Scientist: The target is the energy transducer TonB from Sphingomonadales, and the binder is a small designed protein.

Target sequence: MILTSLFAAATLTVPTKLHCGRPPAPPNGAQWFTYKDYPKAARKAKMHGRIGYALHLSDEGCPTKCEIVSTSGYPLLDIETCKLLMRRARYSPALDAEGKPIASVVSLAITWALQ

Starting binder sequence: DDEELGFFRATLEDEDGREVTYAFLFNFKKPDPEEAFERFLREMSRSDPLLRENRERFLERFREYLRRR

The two are predicted to dock like this:
């Protein structure tokens, strides 16, 4: 913040380390999904499967791109998973050798299953 | 209106250190959720070597999930 009078971008530097406008989430890749996120059409059709994805993260640990690298066999599950990750995933940023935050790509997978 | 949904989530690491998350949706209105989970594990293990190799660990985590409910 250079000068205070420019209130339109009154961006407050918050000491609590907000990430992309949200507090950092606890580490755990599964935490961004709830039972309501299983698409209703997929639940009714008993679609299940494993999705492999590459999630690009900014130097703040926020998603910038989600790529499906291994399909579940059901485009509905594949596409909805990336949509949810782009909205909800928050990671601690990767650090370089000197401890500076950097952008990164993580390779992850999720298996959706139902009874 | 007749569903009471459980949602079990757990993460394993594969041999390359990649995080693999499992998210399982269950209906507690069914009488034996542990048996249902074992059946699901058996079915998924046919095509998922990481799950197959960690089946017992995964089952124990599910039992813990049920106990804490």
């Amino acid at each position: 913040m250079i000068l205070t009078s420019l209130f339109a971008a009154a961006t407050l530097t918050v000491p609590t380390k907000l990430h992309c406008g949200r507090p950092p989430a606890p580490p755990n890749g599964a935490q961004w999904f709830t039972y309501k996120d299983y698409p209703k059409a997929a639940r009714k059709a008993k679609m299940h499967g494993r999705i492999g994805y590459a999630l690009h993260l900014s130097d703040e640990g926020c998603p910038t791109k989600c790529e499906i690298v291994s399909t579940s066999g059901y485009p509905l599950l594949d596409i909805e998973t990336c949509k949810l990750l782009m909205r909800r995933a928050r990671y601690s940023p990767a650090l370089d050798a000197e401890g500076k935050p950097i952008a990164s790509v993580v390779s992850l997978a999720i298996t959706w299953a139902l009874q | 209106d007749d569903e009471e949904l459980g949602f079990f989530r757990a993460t394993l690491e594969d041999e390359d250190g990649r995080e693999v998350t499992y998210a399982f949706l269950f209906n507690f209105k069914k009488p034996d959720p542990e048996e249902a989970f074992e059946r699901f594990l058996r079915e998924m293990s046919r095509s998922d070597p990481l799950l197959r190799e960690n089946r017992e660990r995964f089952l124990e985590r599910f039992r813990e999930y049920l106990r804490r409910r």

Every structure and every effect on binding discussed here is computed by a prediction model, not measured in a laboratory.

The first variant carries a single mutation in the binder's strand 2, F24Y. What does it do?

Colleague: The modelled interface improves, so Tyr24 enters the reference. In the starting design, Phe24 packs against the target's Ala113 only. Tyr24 keeps that contact and adds Leu114 and Gln115. A likely reason is that tyrosine pairs an aromatic ring with a polar hydroxyl, which suits a patch that is part greasy, part polar.

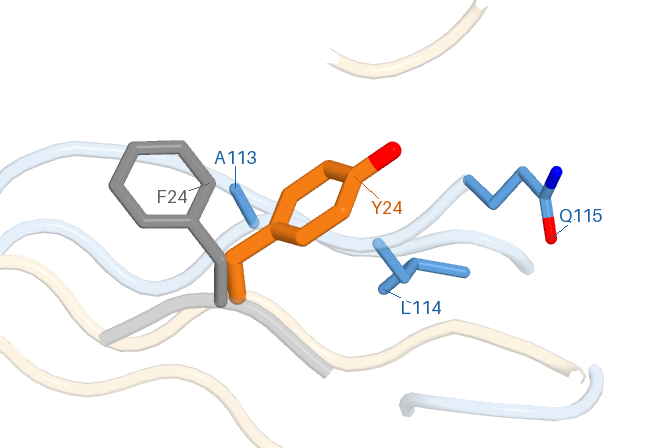
F24Y in close-up, with the old side chain in gray, the new one in orange and target residues Ala113, Leu114 and Gln115 in blue. Only one of the repeated predictions is pictured each time, with dashes for its possible hydrogen bonds; the description keeps to bonds found in a majority of the models.

Scientist: On top of Y24, the next variant combines T21L + A23L in strand 2 with M44R in helix 1. How does it fare?

Colleague: It improves the modelled interface again, and all three mutations are carried forward. Thr21 touches the target's Gly29, Ala30 and Ile110; Leu21 gives up Gly29 but gains Phe33. Ala23 packs on Trp112 alone, whereas Leu23 also covers Phe33 and Ile110. In the helix, Met44 makes only marginal contact with Thr111, while Arg44 hydrogen-bonds to His48. The larger hydrophobic side chains probably cover more of the target's greasy surface, but the three mutations arrive together, so none can be credited alone.

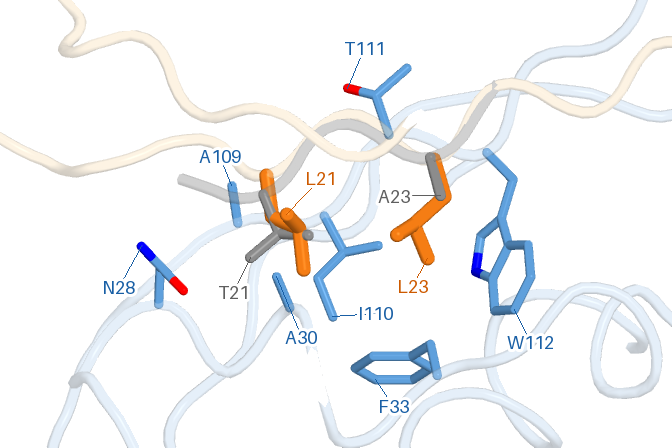
T21L and A23L in close-up, near target residues Ala30, Phe33, Ile110 and Trp112.

Scientist: Between those two leucines sits Tyr22. What happens with Y22N alone?

Colleague: The modelled interface deteriorates sharply, and the reference keeps Tyr22. That tyrosine packs on the target's Thr111 and hydrogen-bonds to Arg50. Asn22 loses the bond and hardly reaches Thr111, probably because it is shorter and has no ring. Nearby, the binder's Glu19 also loses its backbone pairing with Ala109.

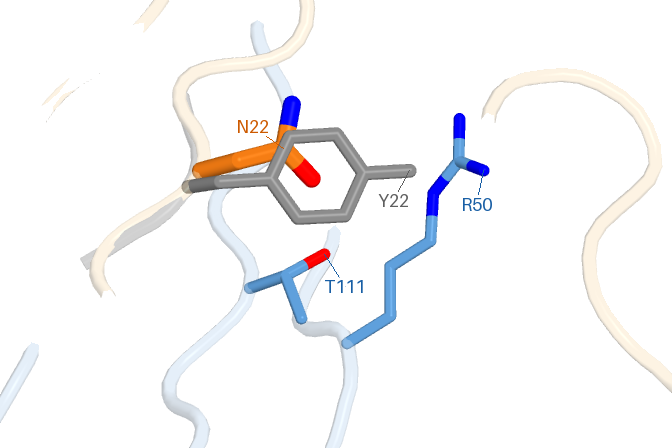
Y22N in close-up, with target residues Arg50 and Thr111.

Scientist: Next, a pair: L5Q in strand 1 + L21N in strand 2.

Colleague: Sharp deterioration; both leucines stay. Gln5 still packs on the target's Tyr35. Asn21 keeps Ala30 and Ile110, gains Gly29 and uses its side chain to hydrogen-bond to the backbone of Ala109, yet it loses Phe33. Elsewhere, Glu3's salt bridge with Arg43 and Tyr22's bond to Arg50 disappear. Perhaps the new polar groups pay too high a price among greasy neighbours, though the pair cannot be separated.

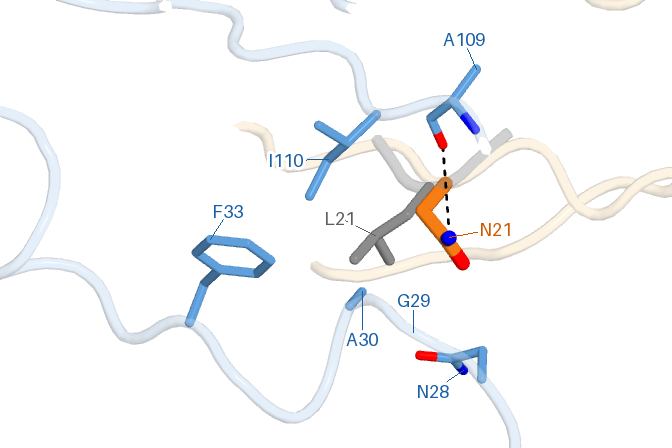
L21N in close-up, near target residues Ala30, Phe33, Ala109 and Ile110.

Scientist: Does a smaller but still nonpolar residue do better at 21? This variant is E3P + E19Q + L21A.

Colleague: No, the modelled interface deteriorates sharply, and the model settles on no reliable placement for the variant. In the reference, Glu3 forms a salt bridge with the target's Arg43, Glu19 pairs through its backbone with Ala109, and Leu21 packs on Ala30, Phe33 and Ile110. Proline has no charge to offer Arg43, and alanine is too small to fill leucine's space, so either change could contribute.

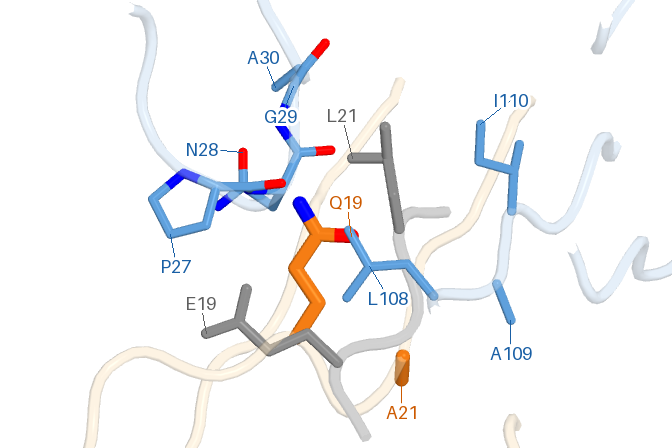
E19Q and L21A in close-up, with the variant laid onto the earlier design's pose, near target residues Ala30, Leu108, Ala109 and Ile110.

Scientist: And R9V + L21I + L23H, which touches both strands?

Colleague: Again the modelled interface deteriorates sharply, without a dependable pose. Arg9 normally packs on the target's Ala30 and hydrogen-bonds to the backbone of Phe33; valine cannot make that bond. Leu23 sits against Phe33, Ile110 and Trp112, where a more polar histidine is probably less at home. Which of the three mutations matters most stays open.

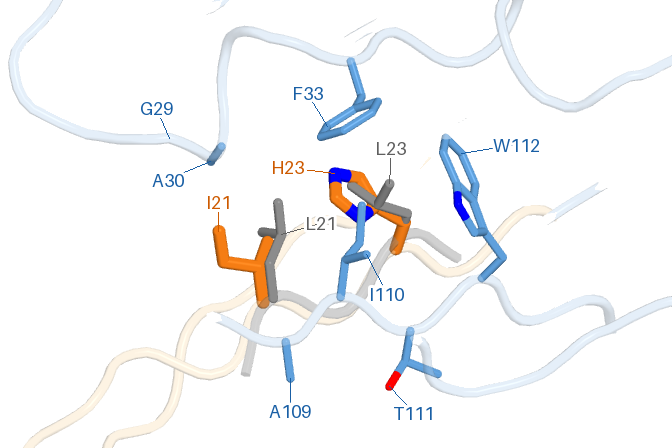
L21I and L23H in close-up, near target residues Phe33, Ile110 and Trp112.

Scientist: Further along strand 2, the variant L25I + F26I keeps everything hydrophobic. Is that enough?

Colleague: It isn't: the modelled interface deteriorates sharply, and confidence in the pose is lost. Leu25 packs on the target's Tyr35, Tyr38 and Arg43 and pairs through its backbone with Ala113 and Gln115, while Phe26 touches only Gln115. Leu25 therefore has more to lose, but the contacts don't explain why so mild a change in character would cost this much.

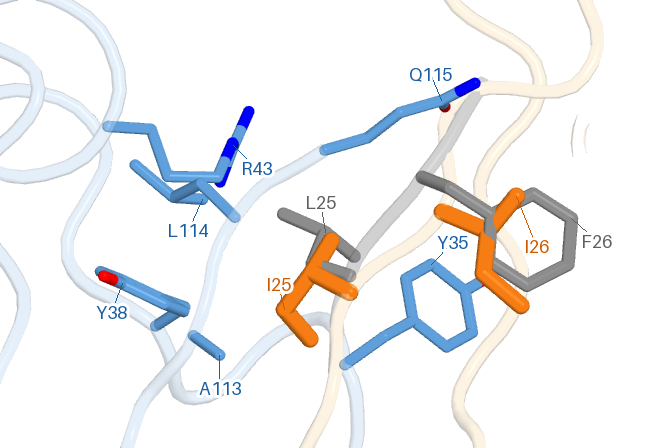
L25I and F26I in close-up, near target residues Tyr35, Tyr38, Arg43 and Gln115.

Scientist: What about methionine at 25, in the variant E3Y + L25M + N27H?

Colleague: The modelled interface deteriorates sharply here too. Met25 itself keeps Tyr35, Tyr38 and Arg43 and even adds Leu114, and His27 preserves the backbone hydrogen bond to Gln115. The visible losses lie elsewhere: Tyr3 has no steady contact with the target, Leu5 leaves Tyr35, and Arg44 no longer packs on His48. Losing the negative charge that faces Arg43 is a plausible contributor, not a proven one.

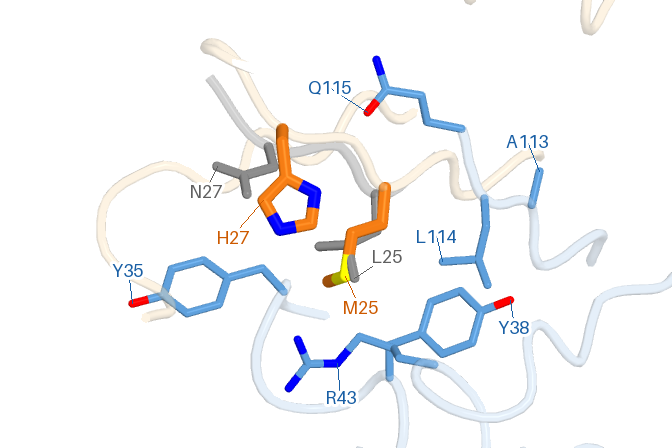
L25M and N27H in close-up, near target residues Tyr35, Tyr38, Arg43 and Gln115.

Scientist: The next variant spreads out: F7L in strand 1 + N27D at the end of strand 2 + R44F in helix 1.

Colleague: The modelled interface is essentially unchanged, so the reference stays as it is, with Phe7, Asn27 and Arg44. Leu7 packs on the same target residues as Phe7, namely Phe33, Thr34 and Tyr35. Asp27 keeps the backbone bond to Gln115. Phe44 still packs on His48 but gives up the hydrogen bond. Leucine is presumably greasy and large enough to stand in for phenylalanine at position 7.

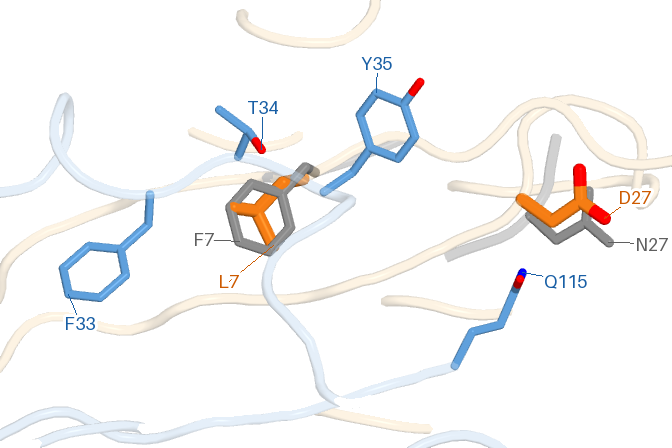
F7L and N27D in close-up, near target residues Phe33, Thr34, Tyr35 and Gln115.

Scientist: Now a single mutation in the middle of strand 2: L23K.

Colleague: The modelled interface deteriorates sharply, and no trustworthy pose remains. With nothing else altered, this loss belongs to position 23. Leu23 rests on the target's Phe33, Ile110 and Trp112, and a positive charge is probably costly to bury among them.

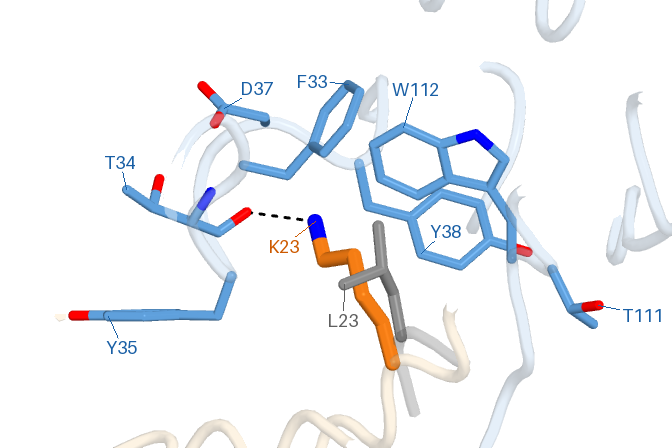
L23K in close-up, near target residues Phe33, Thr111 and Trp112.

Scientist: Could position 21 use something bigger? The variant is T11R + L21F + L50F.

Colleague: Bigger doesn't help in this combination; the modelled interface deteriorates sharply. Phe21 gains the target's Asn28, Gly29 and Leu108 but loses Phe33. Arg11 makes only marginal contact with Pro27 and Asn28, and residue 50, in helix 2, has no steady contact before or after. Meanwhile Arg18 leaves Ser107 and Leu108, and Glu19 loses its backbone pairing with Ala109. The bulk of Phe21 may disturb those neighbours, although T11R could also play a part.

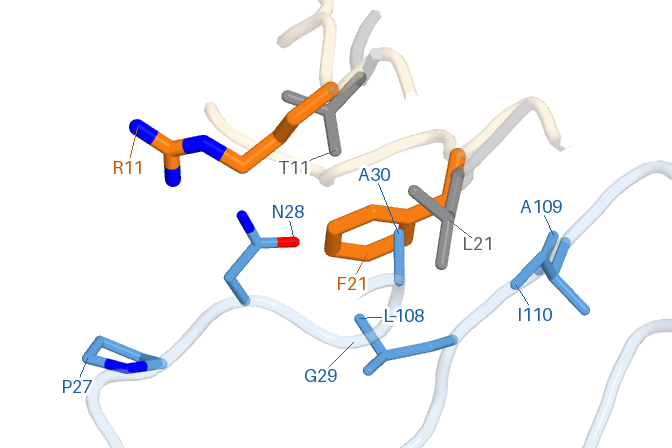
T11R and L21F in close-up, near target residues Asn28, Ala30, Leu108 and Ile110.

Scientist: Back to position 24, this time alone: Y24V.

Colleague: The modelled interface deteriorates sharply, so Tyr24 stays. Val24 holds on to the target's Ala113 but drops Leu114 and Gln115, and the backbone bond from Asn27 to Gln115 goes as well. Phe7 picks up Tyr38 and Trp112 without making up the difference. Valine is probably just too small here.

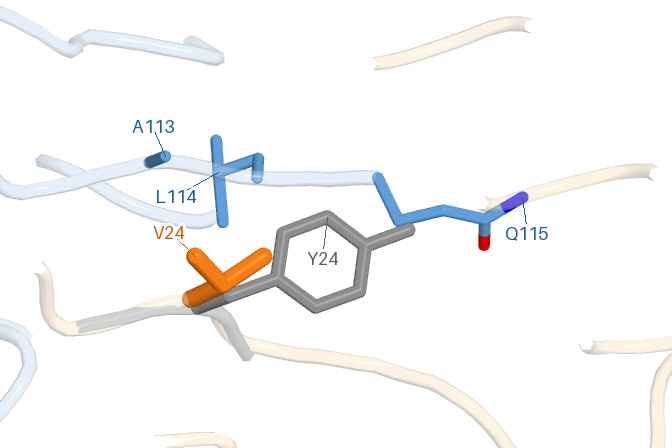
Y24V in close-up, with target residues Ala113, Leu114 and Gln115.

Scientist: Helix 1 also faces this region. What does F40V do?

Colleague: It makes the modelled interface deteriorate, plainly but less severely than Y24V. Phe40 packs on the target's Ala113; Val40 only grazes Ala113, Leu114 and Gln115. The smaller side chain likely leaves the helix with a weaker hold.

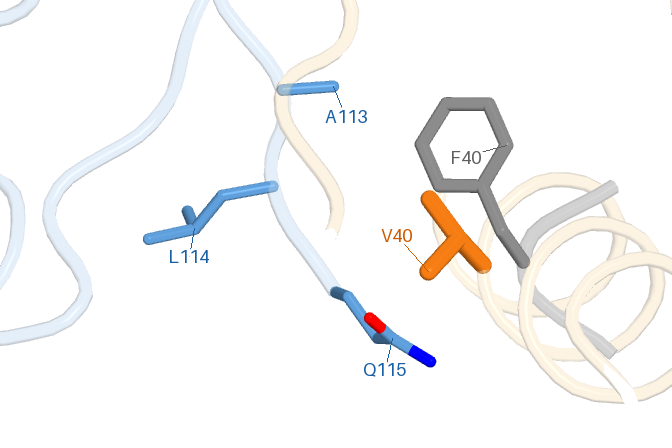
F40V in close-up, with target residues Ala113, Leu114 and Gln115.

Scientist: And F7M + L21S + L23N?

Colleague: Sharp deterioration, with no reliable pose. Two leucines that cover the target's Phe33 and Ile110 become small or polar at once. That probably strips away much of the greasy contact, though the share due to each mutation, F7M included, is unknown.

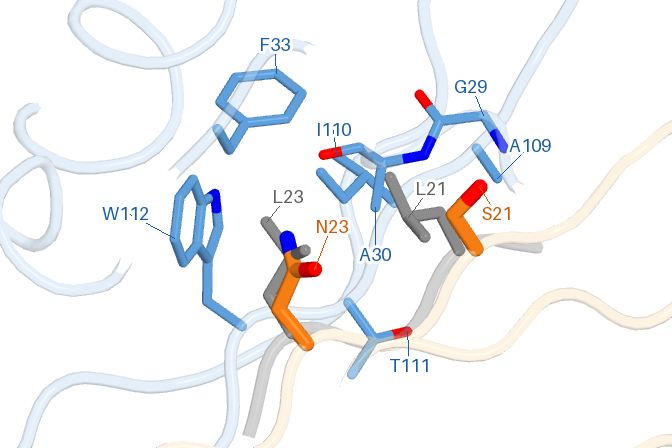
L21S and L23N in close-up, near target residues Ala30, Phe33, Ile110 and Trp112.

Scientist: F7L and N27D return in the next variant, now joined by Y24G.

Colleague: This time the modelled interface deteriorates sharply, and the pose can't be trusted. F7L and N27D are also in the variant that leaves the interface unchanged, so suspicion falls on Y24G, though that variant carries R44F too. Glycine has no side chain to replace Tyr24's contacts with the target's Ala113, Leu114 and Gln115.

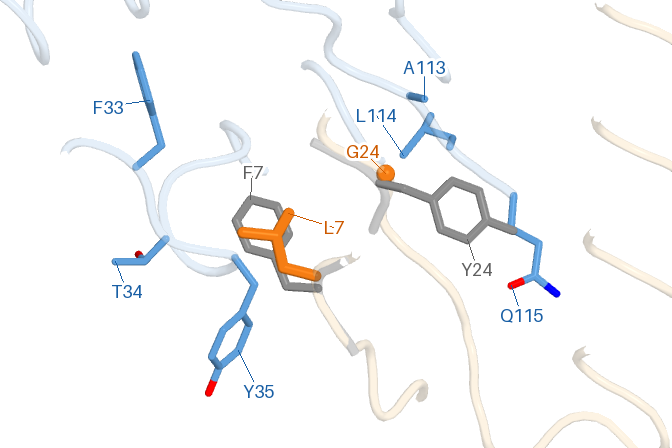
F7L and Y24G in close-up, near target residues Phe33, Tyr35, Ala113 and Gln115.

Scientist: Then L21A + L25M + F26V, all in strand 2.

Colleague: The modelled interface deteriorates sharply, again with no dependable placement. The reference's Leu21 and Leu25 both have broad contacts, while Phe26 touches only the target's Gln115. Shrinking Leu21 to alanine is a reasonable suspect, but nothing here isolates it.

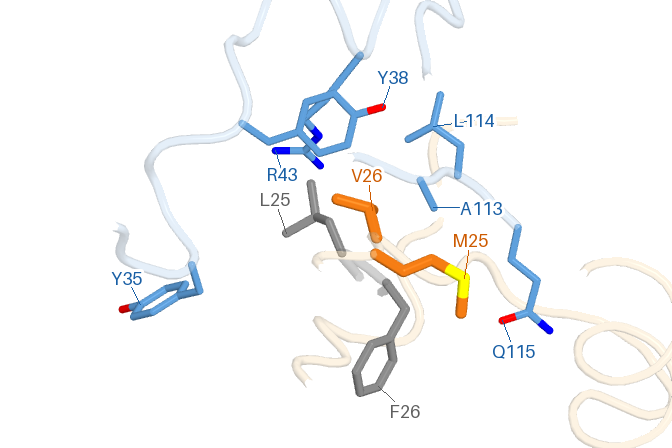
L25M and F26V in close-up, near target residues Tyr35, Tyr38, Arg43 and Gln115.

Scientist: What if F26V is paired with F7L instead?

Colleague: The modelled interface improves, and both mutations join the reference. Leu7 keeps Phe7's contacts with the target's Phe33, Thr34 and Tyr35. Val26 loses Gln115, Tyr24 also lets go of it, and Leu25 gives up one backbone bond there. In return, Leu5 reaches Arg43 and Arg9 hydrogen-bonds to the backbone of Ala30 as well as Phe33. These mixed changes don't clearly explain the gain.

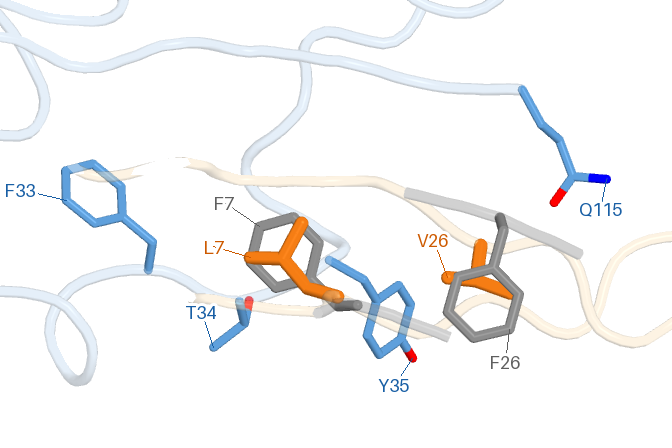
F7L and F26V in close-up, with target residues Phe33, Thr34, Tyr35 and Gln115.

Scientist: Which design is best overall, then?

Colleague: This last reference. It combines F7L + T21L + A23L + F24Y + F26V + M44R, and its modelled interface is greatly improved over the start.

Final binder sequence: DDEELGLFRATLEDEDGREVLYLYLVNFKKPDPEEAFERFLRERSRSDPLLRENRERFLERFREYLRRR

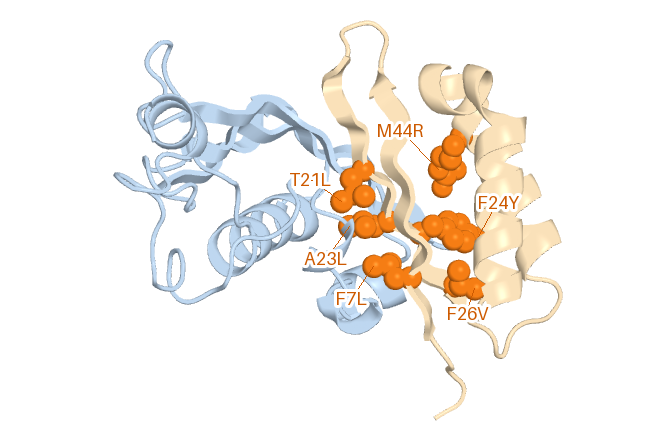
The whole final complex, with the target in pale blue, the binder in pale orange and the side chains that differ from the start as orange spheres.

Scientist: So what does this target want from a binder?

Colleague: The predictions favor a strand 2 that pairs with the target's 109–113 stretch and presents well-sized hydrophobic side chains. Position 23 wants leucine against Phe33, Ile110 and Trp112; lysine alone ruins it. Leucine is also the best choice seen at 21, where alanine, serine, asparagine, isoleucine and phenylalanine all appear in failing variants, though never alone. The same caution applies to Leu25, with isoleucine and methionine.

Positions 22 and 24 favor tyrosine: asparagine at 22 and valine at 24 each fail on their own. Phe40 supports the interface from helix 1, and valine there is worse.

At the edges, the predictions favor keeping Glu3 opposite Arg43 and Arg9 near Ala30 and Phe33, although both are replaced only in combinations. Position 7 accepts leucine or phenylalanine. Position 26 needs no large aromatic, since valine appears in the best design. Arg44 can hydrogen-bond to His48, but phenylalanine there, alongside two other mutations, leaves the prediction unchanged.

Above all, avoid putting charge at the greasy centre or trimming the side chains that fill it.